Side-chain changes in a nanobody against bacterial holo-[acyl-carrier-protein] synthase

The target, holo-[acyl-carrier-protein] synthase: MTRQVRGIGVDVVDLARFAETLERTPGIRERLFTGDERDLPLESLAGRFAAKEALVKALRGSHGLSWTDVEVVVDDRGAPSFRLFGPARDRCDQLGVTALHLSISHDTTVATAFVVAEEG

The starting nanobody, numbered sequentially rather than by an antibody scheme: QWQLVESGGGLVQAGGSLRLSCTASGFTVGLAYMGWYRQTAGNEREWVAFIKPFGRTDYADSVKGRFTISRDNAKNTVYLQMNSLKPEDTAVYYCAATSGMALEGAEDMEYWGQGTPVTVSS

Backbone model:
């Protein structure tokens, strides 16, 4: 079995713009984040938004996926990964994607995320 | 039910400007991915511009620097300001939205307006 890169995605979120939008747009947390995600600190939410954007790029489309079909979870060592529900899981199956890799980084002005989707 | 109504299309001379409007009902434009697409006879719909929930915008290369997408949450309306129009911009322009995640492809959009025709004469 030969593993190959199926797709990659990168996204960058400006923290100041992200914070402003969260403050000015009622309901946006509930729209974009699962119950387990939505009360996280600003930088964590920005990183998760960047991760979900990067995932859509790595999958080469969303096909109507909702934001809450994708959840970023963190293991005991702080490493992020995806938990996929419903349509997001089905899309990965349709594409032949066998693994998703996620890295999230923060700095004072931005959060960034990088996603690799594998096949094989 | 979600509805999108475009307006502002018409006939304009090359080099001129138009501002398209897309008024939404049944949802809040600030919570959705919103985009503009255009279609000429016999062709598939072409992506023109997006505005994302956190205000980031993106444009097709053919319109960068000439078109600007914007949003007015108080009026629940998305705009496309089209400047320096060229005859090749002639098309029917559609507003589109999804509550989900999206990329540039038309297949990602759940809801579409009826379209507003734009004709740019030389």
């Amino acid at each position: 079995m030969t593993r190959q890169v199926r797709g990659i995605g990168v996204d960058v979120v400006d923290l100041a713009r992200f914070a402003e939008t969260l403050e000015r747009t009622p309901g946006i947390r509930e729209r974009l984040f699962t119950g387990d995600e939505r009360d996280l600190p600003l930088e964590s939410l920005a990183g998760r938004f960047a991760a979900k954007e990067a995932l859509v790029k790595a999958l080469r489309g969303s096909h109507g996926l909702s934001w809450t079909d994708v959840e970023v979870v963190v293991d005991d060592r702080g490493a992020p990964s995806f938990r996929l529900f419903g349509p997001a899981r089905d899309r990965c199956d349709q594409l032949g994607v066998t693994a998703l890799h996620l890295s999230i980084s923060h700095d004072t002005t931005v959060a960034t995320a990088f996603v690799v989707a594998e096949e094989g | 039910q979600w509805q999108l109504v475009e307006s502002g299309g018409g006939l304009v001379q090359a080099g001129g400007s138009l501002r398209l409007s897309c008024t939404a009902s049944g949802f809040t434009v600030g919570l959705a991915y919103m985009g503009w697409y255009r279609q000429t006879a016999g062709n598939e719909r072409e992506w023109v511009a997006f505005i994302k929930p956190f205000g980031r915008t993106d444009y097709a290369d053919s319109v960068k620097g000439r078109f600007t997408i914007s949003r007015d949450n108080a009026k629940n309306t998305v705009y496309l300001q089209m400047n320096s129009l060229k005859p090749e911009d002639t098309a029917v322009y559609y507003c589109a939205a999804t509550s989900g995640m999206a990329l540039e492809g038309a297949e990602d959009m759940e809801y579409w307006g009826q379209g507003t025709p734009v004709t740019v004469s030389s």

All structures and binding changes described here are computed predictions, not laboratory observations.

1. Q: What does F54I, in the binder's CDR2, do to the starting design? A: Predicted binding is improved. F54 lay against a largely hydrophobic patch of target residues F18, T21, L22, I28, L32 and F49. The smaller isoleucine keeps F18, T21 and F49 and adds a backbone hydrogen bond to T21, while binder L103 picks up contacts with target V56 and K57. Since the side chain itself covers less of the patch, the benefit may come from the nanobody seating better as a whole. This variant becomes the running best.

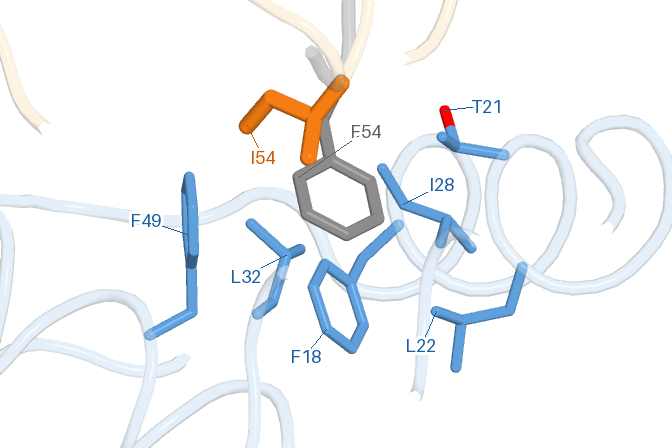
F54I, with the old side chain in gray, the new one in orange, and target residues F18, T21, L22, I28, L32 and F49 in blue. The close-ups each come from a single predicted structure, whose polar contacts are dashed; only those that persist from model to model count as bonds in the text.

2. Q: With I54 in place, how does the neighboring CDR2 change P53F fare? A: Predicted binding is much stronger. The proline only grazed target T21 and I28, whereas phenylalanine settles against target I28, L32 and W67. An aromatic ring suits these nonpolar side chains and probably fills space that proline left open. The backbone hydrogen bond from binder I54 to target T21 disappears, apparently an affordable loss. P53F joins F54I in the running best.

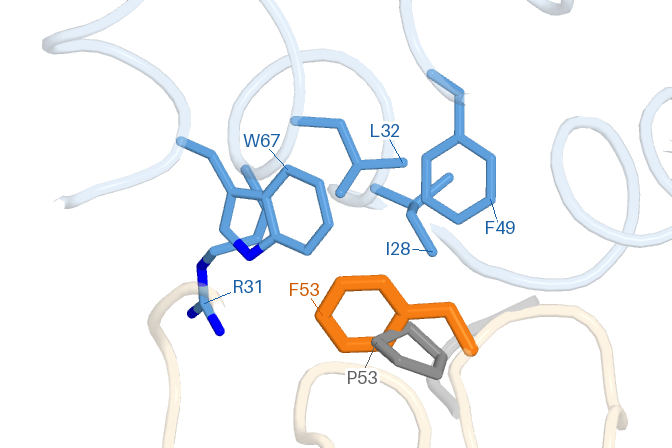
P53F beside target residues I28, R31, L32, F49 and W67.

3. Q: Y33D puts an acidic side chain into CDR1. What follows? A: Predicted binding is reduced. The tyrosine formed a hydrogen bond with target E53 and rested against both E53 and W67. Aspartate does neither, and it places a negative charge near that of E53, so attraction likely turns into repulsion. Binder F53 also loses target W67 while gaining T21. The running best keeps Y33.

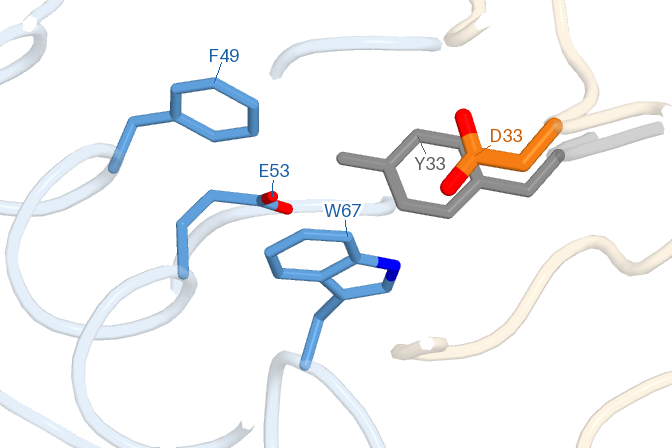
Y33D with target residues F49, E53 and W67.

4. Q: What is the effect of L31T, which makes this CDR1 residue smaller and polar? A: The variant has weaker predicted binding than the running best. Leucine lay along target T25, G27 and I28, where a loop meets a helix. Threonine retains the backbone hydrogen bond to target R31 and adds another hydrogen bond to it, but gives up that packing, and binder I54 loses target F18. The new polar contact seems not to repay the lost nonpolar surface, and the change is dropped.

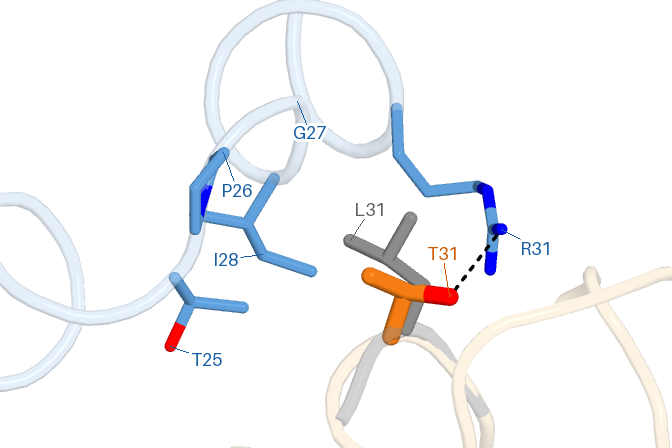
L31T near target residues T25, P26, G27, I28 and R31.

5. Q: And L31I, which exchanges the same leucine for its isomer? A: Predicted binding is greatly reduced. Isoleucine touches target I28 and R31 but loses T25, G27 and the backbone hydrogen bond to R31. Binder I54 again parts from target F18. Both threonine and isoleucine branch next to the backbone, which suggests that leucine's shape matters as well as its hydrophobicity. Isoleucine may do worse because it also lacks threonine's hydrogen bonds. L31 stays.

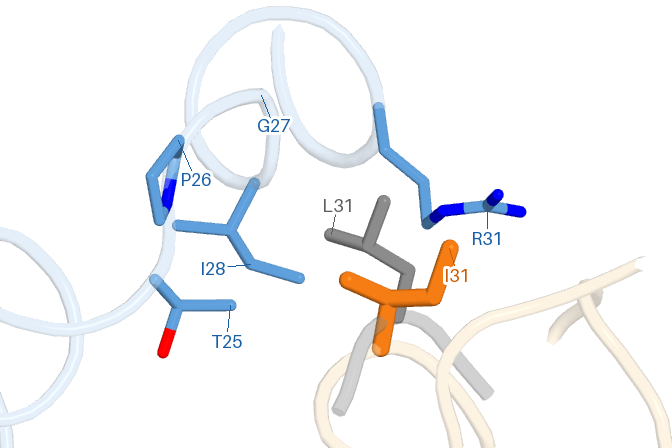
L31I near target residues T25, P26, G27, I28 and R31.

6. Q: In CDR3, how does L103V compare with the running best? A: Its predicted binding is weaker. Leucine spanned target V56 and K57 on a helix and R60 and G61 in the following loop. The shorter valine keeps all of these except R60. Elsewhere, binder K52 comes close to the similarly positive target K57, and binder L31 loses target G27. These shifts could matter as much as the shortened side chain. The change is not kept.

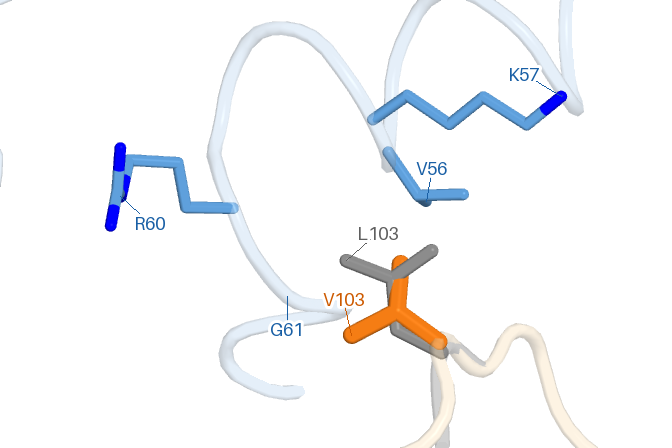
L103V with target residues V56, K57, R60 and G61.

7. Q: S99E introduces a longer, negatively charged side chain into CDR3. What is the result? A: Predicted binding is stronger. Serine contributed only a backbone hydrogen bond to target W67. Glutamate preserves it and reaches target R31, lying against the arginine and forming a salt bridge. Pairing opposite charges without sacrificing an existing contact is the likely source of the gain. The running best now carries P53F + F54I + S99E.

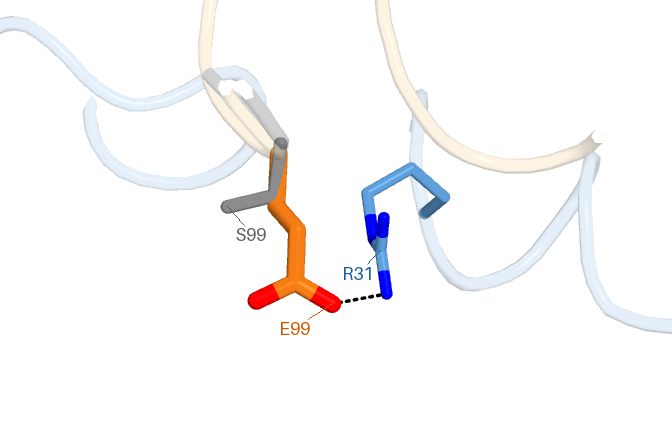
S99E and target residue R31.

8. Q: On this background, what does L103D do in CDR3? A: It leaves predicted binding essentially unchanged. Aspartate abandons leucine's packing with target V56, K57, R60 and G61 and instead forms a hydrogen bond to the backbone of G61, which may compensate. This cautions against blaming valine's result on the missing R60 contact alone, since here more packing is lost at no evident cost. The running best retains L103.

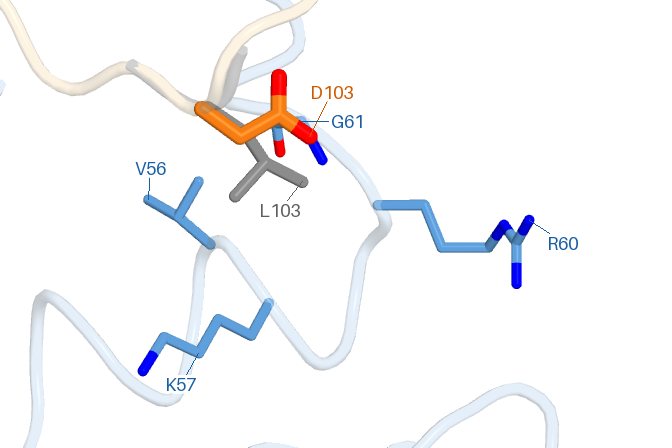
L103D with target residues V56, K57, R60 and G61.

9. Q: I54F restores the original CDR2 residue. How does it fare now? A: Predicted binding is about the same. In the running best, isoleucine touches target R17, F18 and T21. Phenylalanine contacts F18, T21, I28, L32 and F49 and makes a backbone hydrogen bond to R17. Its wider reach may add little because binder F53 already covers I28, L32 and F49. The contacts do not settle why isoleucine's earlier advantage has faded, but the preference appears to depend on the rest of the binder. I54 is carried forward.

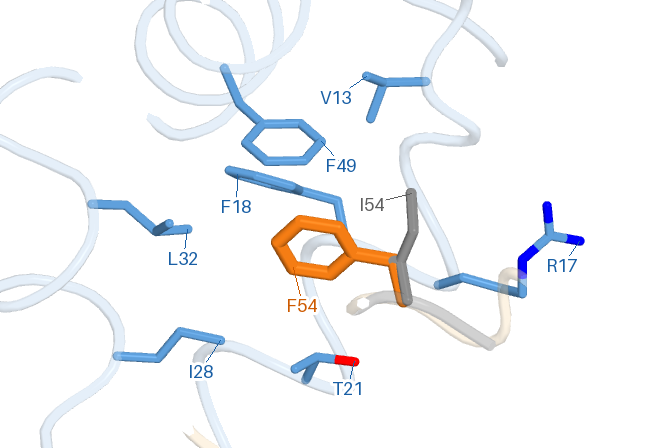
I54F among target residues V13, R17, F18, T21, I28, L32 and F49.

10. Q: What happens with Y33H, which gives this CDR1 position a smaller, polar ring? A: Predicted binding is much weaker. Histidine still touches target W67 but loses tyrosine's hydrogen bond and packing with target E53, perhaps because it is too short. The salt bridge from binder R56 to E53 also goes. In addition, binder I54 loses target F18, and binder L31 trades target G27 for T25. Tyrosine may therefore help organize the contacts around it, and it remains in the running best.

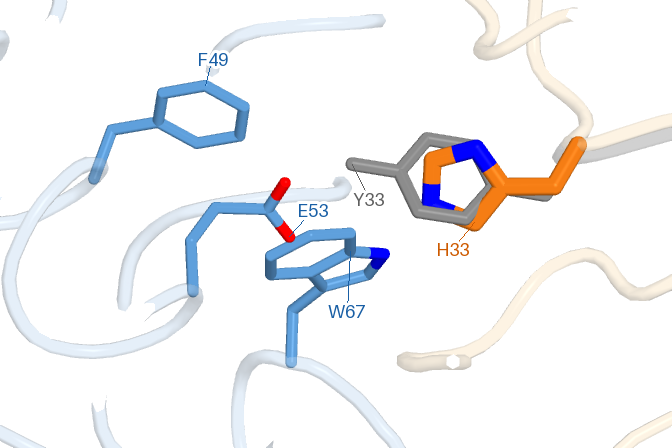
Y33H with target residues F49, E53 and W67.

11. Q: How does the design respond to M101W in CDR3? A: Predicted binding is sharply reduced. Methionine sits among target K52, V56, L65, S66 and W67, with a backbone hydrogen bond to S62. Tryptophan keeps all of this and adds packing with S62 and V70. However, binder Y33 no longer lies against target E53, binder R56 loses its salt bridge to E53, and binder L31 loses target G27. The rigid, bulky ring plausibly pushes the rest of the interface out of position, where flexible methionine can adapt. M101 is retained.

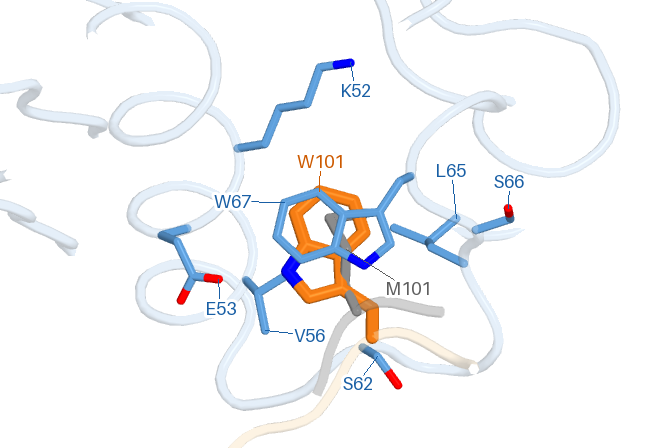
M101W surrounded by target residues K52, E53, V56, S62, L65, S66 and W67.

12. Q: What comes of R56T, a change to a short, neutral residue in CDR2? A: The change weakens predicted binding. Arginine formed salt bridges with target D11 and E53 and a hydrogen bond to the backbone of V12, on the same strand as D11. Threonine only rests against target R17. Binder F53 also loses target F49, and binder L31 exchanges target G27 for T25. Threonine presumably lacks both the length and the charge to engage the acidic pair, and the running best stands.

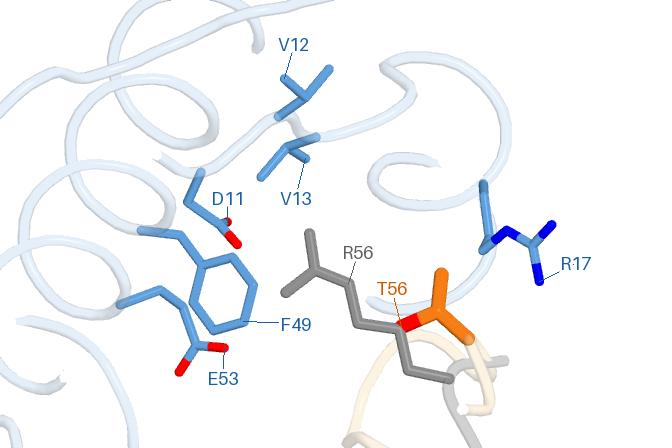
R56T with target residues D11, V12, V13, R17, F49 and E53.

13. Q: What about R56W, a large aromatic residue at the same position? A: Predicted binding is reduced relative to the running best. Tryptophan just brushes target R17 and replaces none of arginine's bonds to target D11, E53 or V12. With a small and a large neutral side chain both falling short, positive charge and well-placed hydrogen-bond donors look more important here than bulk. R56 stays.

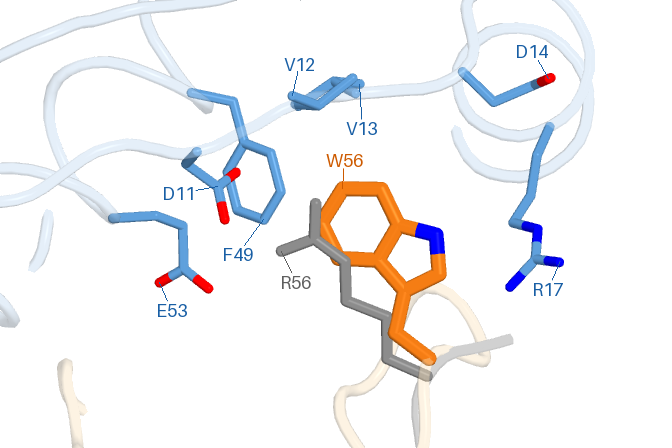
R56W with target residues D11, V12, V13, D14, R17, F49 and E53.

14. Q: Y33F exchanges the CDR1 tyrosine for phenylalanine. What is the outcome? A: Predicted binding is far weaker. Without the hydroxyl, the hydrogen bond to target E53 is gone, and the ring holds no consistent contact with the target, even at W67. Binder R56 loses its salt bridge to E53 and ends up near the positive target K57. Binder I54 loses target F18, though binder L31 gains T25. Together with the aspartate and histidine variants, this suggests that the site favors a hydroxyl held out toward E53 by a ring. The change is discarded.

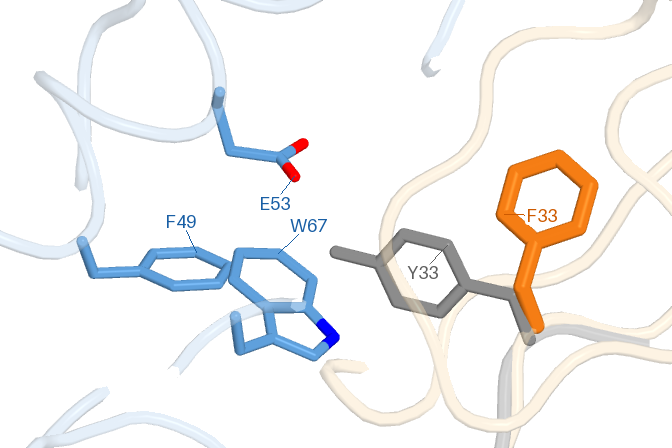
Y33F with target residues F49, E53 and W67.

15. Q: What does D108Y, from acidic to aromatic in CDR3, do? A: Predicted binding is practically unchanged. Aspartate lay against target G61 and S62, with hydrogen bonds to the backbone and side chain of S62. Tyrosine instead bonds to the backbone of G61 and leans on target H63. Meanwhile, binder M101 loses its backbone hydrogen bond to S62 and binder L103 loses G61. One way of holding this loop seems to substitute for the other. The running best keeps D108.

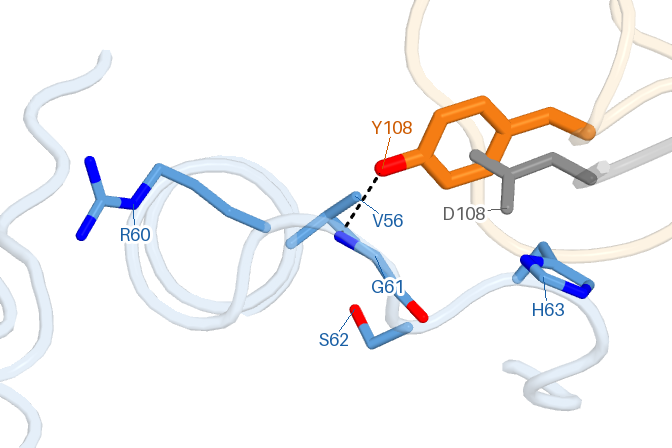
D108Y beside target residues V56, R60, G61, S62 and H63.

16. Q: G100F gives a CDR3 glycine an aromatic side chain. How does the variant compare? A: Predicted binding is weaker. Glycine made a backbone hydrogen bond to target W67. Phenylalanine loses it while gaining contact with target G64, L65 and S66. Glycine's small size or flexibility probably lets the two backbones approach closely, and the added packing does not appear to make up for that. G100 is kept.

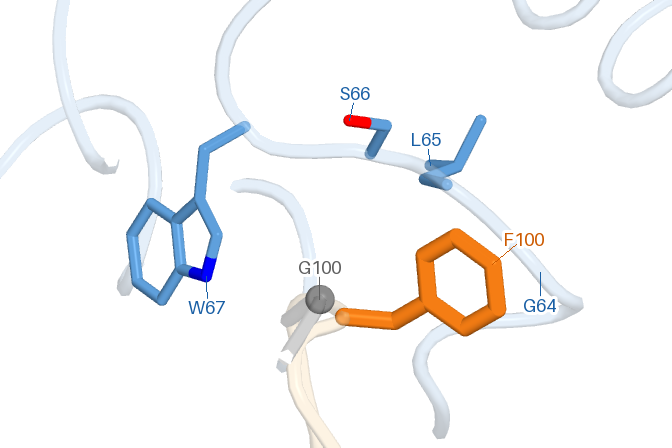
G100F alongside target residues G64, L65, S66 and W67.

The best design overall carries P53F + F54I + S99E, and its predicted binding is much stronger than that of the starting nanobody. Its interface is modelled with confidence.

Final sequence: QWQLVESGGGLVQAGGSLRLSCTASGFTVGLAYMGWYRQTAGNEREWVAFIKFIGRTDYADSVKGRFTISRDNAKNTVYLQMNSLKPEDTAVYYCAATEGMALEGAEDMEYWGQGTPVTVSS

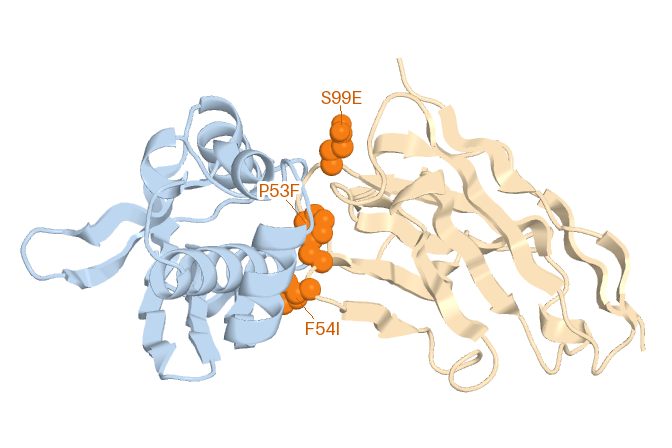
The whole final complex, with the target in pale blue, the binder in pale orange and the side chains changed by P53F + F54I + S99E as orange spheres.

Against this target, the predictions favor nonpolar packing on the helices combined with well-matched charges. An aromatic ring at binder position 53, against target I28, L32, F49 and W67, gives the largest predicted gain. Beside it, isoleucine and phenylalanine serve about equally at position 54 once F53 and E99 are present, while position 31 prefers leucine. Target E53 is a focus of polar contacts, engaged by binder Y33, K52 and R56, although K52 is never varied. Binder R56 also reaches target D11, and a glutamate at binder position 99 pairs with target R31.

In CDR3, the predictions favor glycine at 100 and flexible methionine at 101, with their backbone hydrogen bonds to target W67 and S62 intact. There is more latitude at binder position 108, which accepts aspartate or tyrosine, and at 103, which accepts leucine or aspartate although valine does worse. The binder changes to avoid are replacing Y33, even with a similar ring, removing the charge at 56, putting a beta-branched residue at 31, and adding aromatic bulk at 100 or 101, where new contacts come at the expense of existing ones.